# Reshaping a nanobody against a fungal Impact domain

The target was an Impact N-terminal domain-containing protein from Agaricomycetes, possibly a single domain of it: MDDSSTKKSVGTLDSFIKSSRPPPEPLATSQEIRDRGSIFVANIYQATSPEEAKARINHLKHVVHGSRPASHEIAAWRCMVLKYGRTGLGGPDDFELRSGSTDDGENWAGGKVLKVMQIQAIIDAVVIVSRW

The starting binder was a 121-residue nanobody: QVQLVESGGGLVQAGGSLRLSCAASGFTISTYTSRWYRQAPGKEREWVAAIWGGIGITYYADSVKGRFTISRDNAKNTVYLQMNSLKPEDTAVYYCNVINVGPDDKILMYWGQGTQVTVSA

A model of the two together, with the target as the first chain:
Amino acid sequence: MDDSSTKKSVGTLDSFIKSSRPPPEPLATSQEIRDRGSIFVANIYQATSPEEAKARINHLKHVVHGSRPASHEIAAWRCMVLKYGRTGLGGPDDFELRSGSTDDGENWAGGKVLKVMQIQAIIDAVVIVSRW
Amino acid sequence: QVQLVESGGGLVQAGGSLRLSCAASGFTISTYTSRWYRQAPGKEREWVAAIWGGIGITYYADSVKGRFTISRDNAKNTVYLQMNSLKPEDTAVYYCNVINVGPDDKILMYWGQGTQVTVSA
């Protein structure tokens, strides 16, 4: 039971027992992209709830990048969360889309990431674009 | 008509392999996230594997990592699940599912009817 095993919340039901496990590795990481004096790297993690997405953002920002902080951690998530009391076997009405983004000080940047996720049919994930 | 049809299930001995197919008609499968689920008797349906639409990144439940591979053939409009090193615990009905969400937050989701996989000791 993988998303119910931590006291802080894991979000959707996956019973992640969780408290002693390292966070998952990213599903994908981009190469560095250099543009006008900035360096950009994107990471994609699995996330089945907004709470899990925010935990991934916080871990990337404060642990992975802790010794060399990015100036911005721009993110978006799209999570298909099962509605209370539903089996997931019905139609799309069993699910609720929970999505969001953060600009982290860079206007509209999170909304652009979210739009790309929509176009590419990316769900149950958080995409984080770090800028230095 | 929109349809997903699974095939390739059957009876196999432990340690063996099967490849499941999920053929889509009435829509373009590569514009959706495709997923495999399974349900054993008396258990809840569980997610097994997924492949995202245009970018094709794959991901797996821990219980099948290293043994199962999801893939997609866009020319045949078909998603596959290659299952290797099968165990009796993999016995289940396997379901293909596709999902996308439009700009208006309308969810578009279709299920196949399922194909039985039985792994004997």
């Amino acid at each position: 039971m993988d998303d119910s095993s931590t006291k802080k919340s894991v979000g959707t039901l996956d019973s992640f027992i969780k408290s002693s496990r390292p966070p998952p590795e990213p599903l994908a990481t981009s190469q560095e992209i250099r543009d006008r004096g900035s360096i950009f790297v994107a990471n994609i993690y699995q996330a089945t709830s907004p709470e899990e997405a925010k935990a991934r953002i916080n871990h990337l920002k404060h642990v992975v990048h802790g010794s060399r902080p990015a100036s911005h951690e721009i993110a978006a998530w799209r999570c298909m969360v099962l509605k209370y009391g539903r089996t997931g076997l019905g139609g799309p009405d069993d699910f609720e889309l929970r999505s969001g983004s953060t600009d982290d000080g860079e206007n509209w940047a999170g909304g652009k990431v979210l739009k790309v996720m929509q176009i590419q049919a990316i769900i149950d994930a958080v995409v984080i674009v770090s800028r230095w | 008509q929109v349809q997903l049809v699974e095939s390739g299930g059957g009876l196999v001995q432990a340690g063996g392999s099967l490849r499941l197919s999920c053929a889509a008609s009435g829509f373009t499968i590569s514009t959706y996230t495709s997923r495999w689920y399974r349900q054993a008797p008396g258990k809840e349906r569980e997610w097994v594997a997924a492949i995202w639409g245009g970018i094709g990144i794959t991901y797996y439940a821990d219980s099948v990592k290293g043994r199962f591979t999801i893939s997609r053939d866009n020319a045949k409009n078909t998603v596959y699940l290659q299952m290797n090193s099968l165990k009796p615990e993999d016995t289940a009905v396997y379901y293909c599912n596709v999902i996308n969400v439009g700009p208006d937050d309308k969810i578009l989701m279709y299920w196949g009817q399922g194909t039985q996989v039985t792994v004997s000791a």

The site combined target strand residues, including L27, I44, R78, M80, F95 and L97, with loops around L89 and A121 to I123. The nanobody's CDR1 touched A121 and I123, its CDR2 lay against L27, I44 and I122, and its CDR3 covered M80, P92, F95 and L97. Framework residue R45 rested on the target's L89.

Each trial changed the parent, meaning the best design up to that point. Numbering runs sequentially along each chain and follows no antibody scheme. All structures and binding effects here were computed, and would need experiments to confirm them.

## Trial 1: T33V

The change was T33V, and the predicted hold on the target was looser. In CDR1, T33 had hydrogen-bonded to the backbone of the target's A121 and leaned on I123. The variant could not be placed reliably. Valine has nearly threonine's shape but no hydroxyl, which suggests that the polar group mattered.

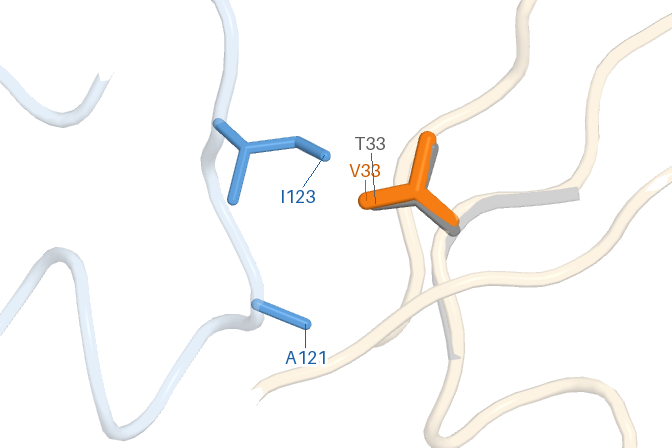
T33V beside A121 and I123, with the old side chain in gray, the new one in orange and target residues in blue. The close-ups each come from a single predicted structure, whose polar contacts are dashed; a bond that most other predictions lack is treated as absent in the text.

## Trial 2: I55A

The I55A variant was predicted to perform worse than the parent. I55, in CDR2, had rested against the target's I122. No dependable pose emerged with alanine, whose methyl group was probably too short to preserve that hydrophobic contact.

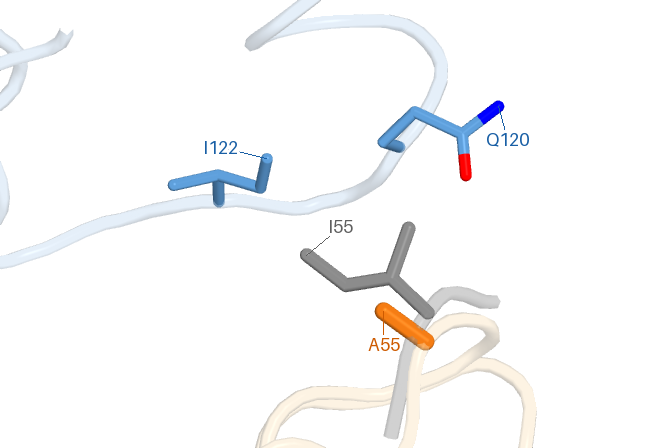
I55A near the target's Q120 and I122.

## Trial 3: G53P, G54R and D105G

With G53P, G54R and D105G, the nanobody was a weaker predicted binder, and its placement was uncertain. Both CDR2 glycines had grazed the target's Q120, and D105 in CDR3 had brushed L97. Replacing glycines can strain a tight turn, but the loss could not be assigned to any one change.

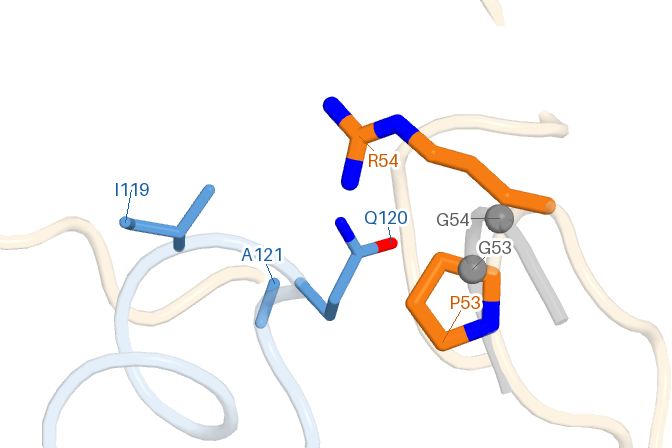
G53P and G54R with the target's I119, Q120 and A121.

## Trial 4: D105G

D105G alone left the predicted hold neither tighter nor looser. The faint contact with the target's L97 disappeared, the pose shifted, and binder G54 gained a backbone-to-backbone hydrogen bond with Q120. The aspartate seemed dispensable, pointing to the CDR2 changes as the likelier trouble in trial 3. The parent was kept.

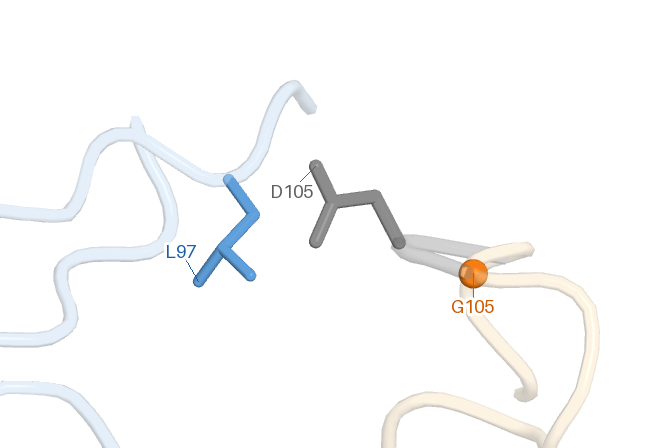
D105G and the target's L97.

## Trial 5: T31D, I57V and V101P

Together, T31D, I57V and V101P performed worse in the prediction and gave no trustworthy pose. Binder T31 and I57 had made only glancing contacts, whereas V101 sat against the target's L97 and formed a backbone hydrogen bond to R78. Proline restricts the backbone and lacks an amide hydrogen, making V101P a plausible but unproven cause.

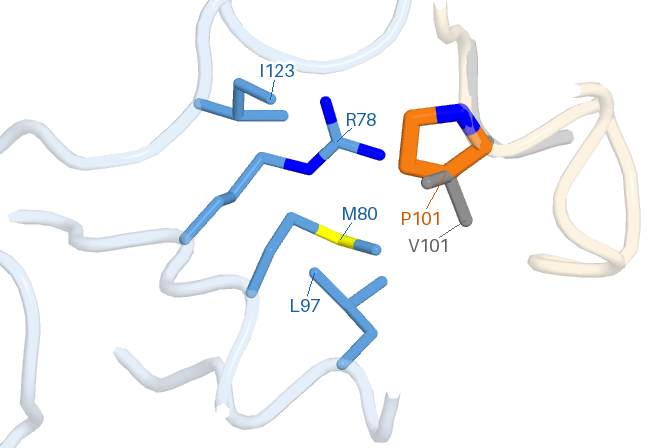
V101P among the target's R78, M80, L97 and I123.

## Trial 6: T31D

The T31D variant was about equal to the parent in predicted binding and was not kept. Aspartate, like threonine, only skimmed the target's A121, and binder G54 again bonded to the backbone of Q120. This peripheral CDR1 position apparently tolerated a charge, shifting suspicion for trial 5 onto the other changes.

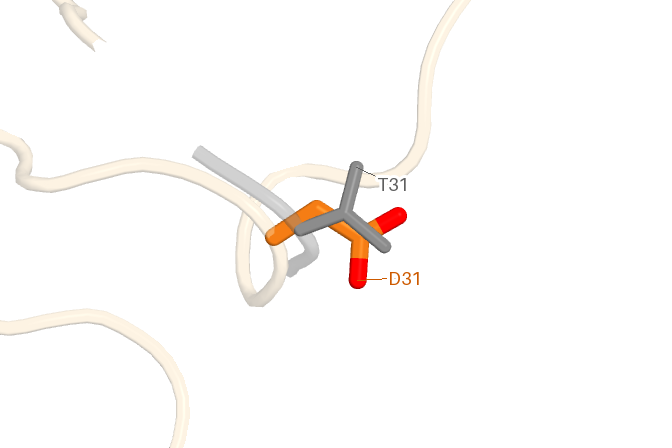
T31D, with no target residue close enough to be drawn.

## Trial 7: M109Q

After M109Q, the predicted hold was far looser. M109 in CDR3 had nestled against the target's G91, P92 and F95, and the variant had no convincing pose. Glutamine is similar in length, but its amide is costly to bury without hydrogen-bond partners, so this patch probably needed a nonpolar side chain.

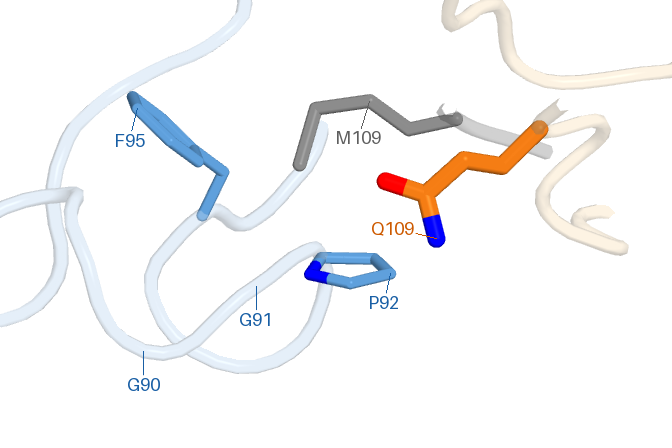
M109Q beside the target's G90, G91, P92 and F95.

## Trial 8: W52T

The W52T variant was predicted to do worse than the parent. In CDR2, W52 had spanned the target's L27, I44, I122 and A125 and hydrogen-bonded to the backbone of I123. With threonine the pose was unresolved, likely because so small a residue could not cover that hydrophobic surface.

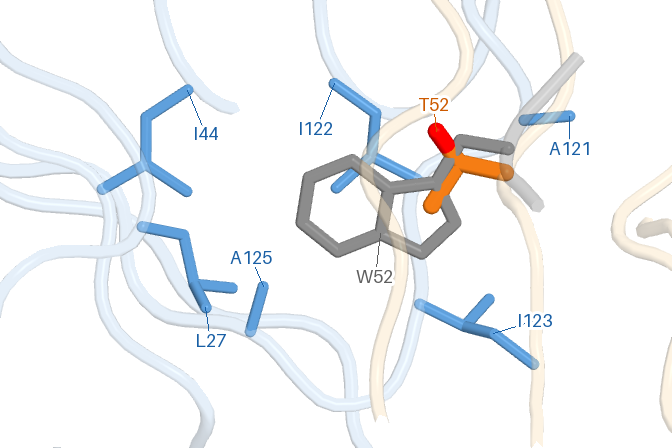
W52T with the target's L27, I44, A121 to I123 and A125.

## Trial 9: S34T, I99V and D105G

Combining S34T, I99V and D105G gave a stronger predicted binder, which became the new parent. In CDR3, V99 kept isoleucine's contact with the target's M80 and added I123. Neither T34 in CDR1 nor G105 touched the target consistently. D105G had been neutral alone, so a better fit at 99 or an indirect effect of T34 may have helped, though neither was isolated.

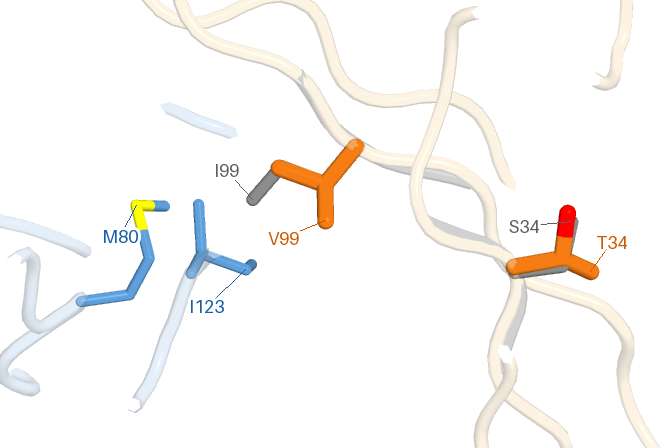
I99V and S34T, shown with the target's M80 and I123.

## Trial 10: W52F

W52F tightened the predicted hold and was carried forward. Phenylalanine stayed against the target's L27 and I122 but gave up the I44 and A125 contacts and the hydrogen bond to I123. Those losses do not explain a gain. Taken with W52T, the result suggested that an aromatic ring mattered more here than tryptophan's hydrogen bond.

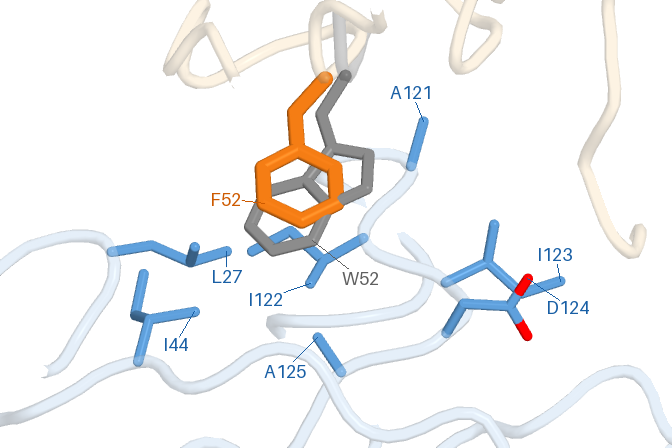
W52F with the target's L27, I44 and A121 to A125.

## Trial 11: G53P

G53P alone performed far worse than the parent in the prediction. Where glycine had grazed the target's Q120 and A121, proline pressed against A121, and neighboring binder residue G54 lost the backbone hydrogen bond to Q120 that it had in this parent. The rigid ring probably distorted the CDR2 turn, costing more than the added contact was worth.

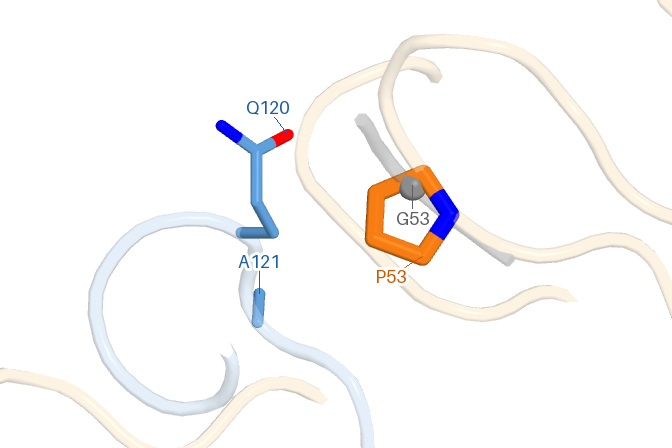
G53P next to the target's Q120 and A121.

## Trial 12: T31Y, G53Y and P103G

The variant with T31Y, G53Y and P103G was a much weaker predicted binder, with no reliable placement. Binder T31 and G53 had lightly touched the target's A121, and P103 had brushed Q118. Tyrosine may have crowded the CDR2 turn, consistent with a need for glycine at 53, but the other changes could also have contributed.

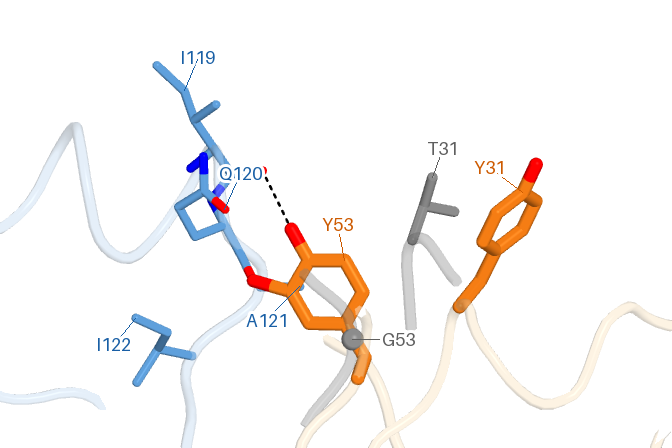
G53Y and T31Y with the target's I119 to I122.

## Trial 13: Y32D

Y32D made the predicted hold far looser. The CDR1 tyrosine had only just reached the target's A121, and aspartate made no lasting contact. So faint a contact hardly explains the drop; the ring may instead have supported the nanobody's own loops.

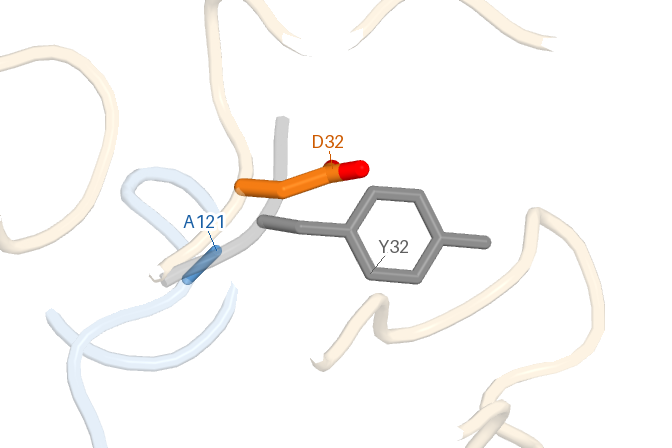
Y32D near the target's A121.

## Trial 14: Y59A

The Y59A variant was predicted to perform on par with the parent, which stayed in place. In CDR2, tyrosine had lain against the target's L27 and Q46. Alanine retained L27, while binder I55 gained contact with Q120. This ring appeared to contribute little.

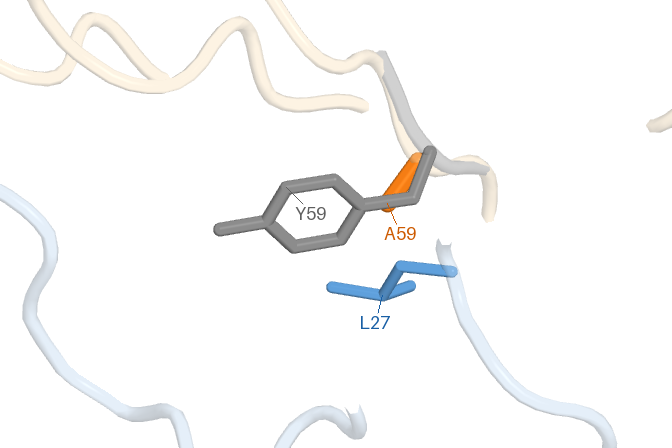
Y59A and the target's L27, with the old binder laid onto the new pose.

## Trial 15: F52K, I57F and N100T

With F52K, I57F and N100T, the nanobody was a far weaker predicted binder and adopted a different pose. Residue 52 left the target's L27 and I122 for T48, residue 57 lost L27 and A28, and residue 100 traded A121 for a slight touch on M80. Lysine's charge probably suited the hydrophobic patch poorly, although its effect was not separated from the others.

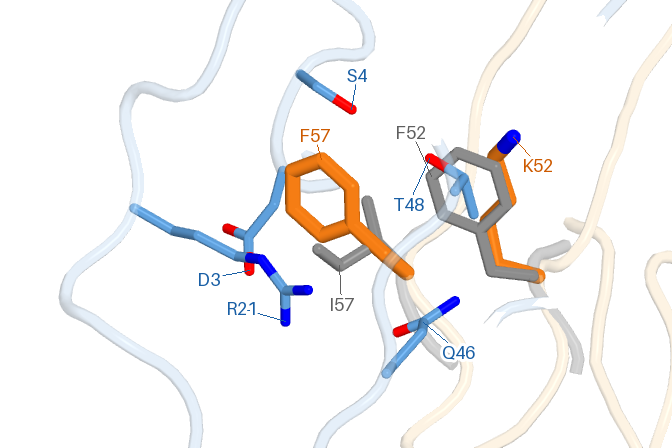
F52K and I57F with the target's D3, S4, R21, Q46 and T48, the old binder laid onto the new pose.

## Trial 16: T33D

T33D tightened the predicted hold and was kept. Threonine had bonded to the backbone of the target's A121 and leaned on I123; aspartate bonded to the backbone of I123 instead. Binder I55 gained contact with Q120, while V101 lost its bond to R78 and W111 its contact with L89. A carboxylate is a good acceptor for a backbone NH. Alongside T33V in the earlier parent, this suggested that position 33 needed a hydrogen-bonding side chain.

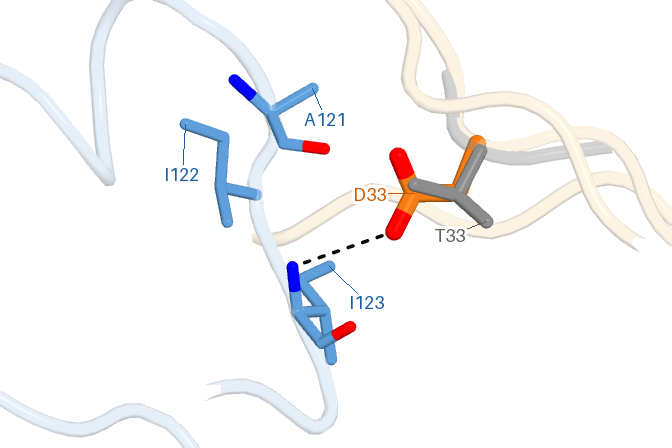
T33D beside the target's A121, I122 and I123.

## The final design

The best design carried T33D, S34T, W52F, I99V and D105G: QVQLVESGGGLVQAGGSLRLSCAASGFTISTYDTRWYRQAPGKEREWVAAIFGGIGITYYADSVKGRFTISRDNAKNTVYLQMNSLKPEDTAVYYCNVVNVGPDGKILMYWGQGTQVTVSA

It was predicted to bind far better than the start, with moderate confidence in the interface. In this model, binder F52 reached the target's I44 and A125 as well as L27 and I122, and binder R35 formed a salt bridge with D124.

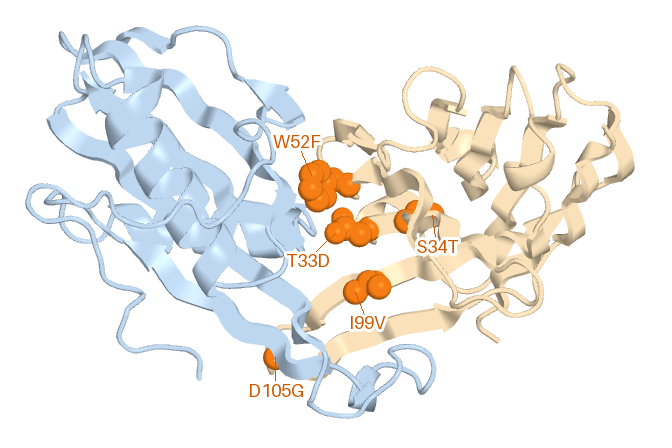
The final complex, with the target in pale blue, the binder in pale orange and side chains that differ from the start as orange spheres.

## What this target wants

The predictions favored hydrophobic cover on two target patches. Around L27 and I122, that meant an aromatic residue at binder position 52, preferably phenylalanine, and isoleucine over alanine at 55. Around M80, P92 and F95, it meant methionine over glutamine at 109, with V99 and I107 alongside.

The target's Q120 to I123 stretch offered backbone hydrogen bonds. Here the models favored aspartate at binder position 33 and the glycines at 53 and 54, though 54 was never changed alone. They also favored keeping Y32, while T31D, Y59A and D105G were each tolerated.

The changes to avoid, on these predictions, were shrinking the hydrophobic anchors to small side chains, making them polar, removing the polar group at 33 and putting proline at 53.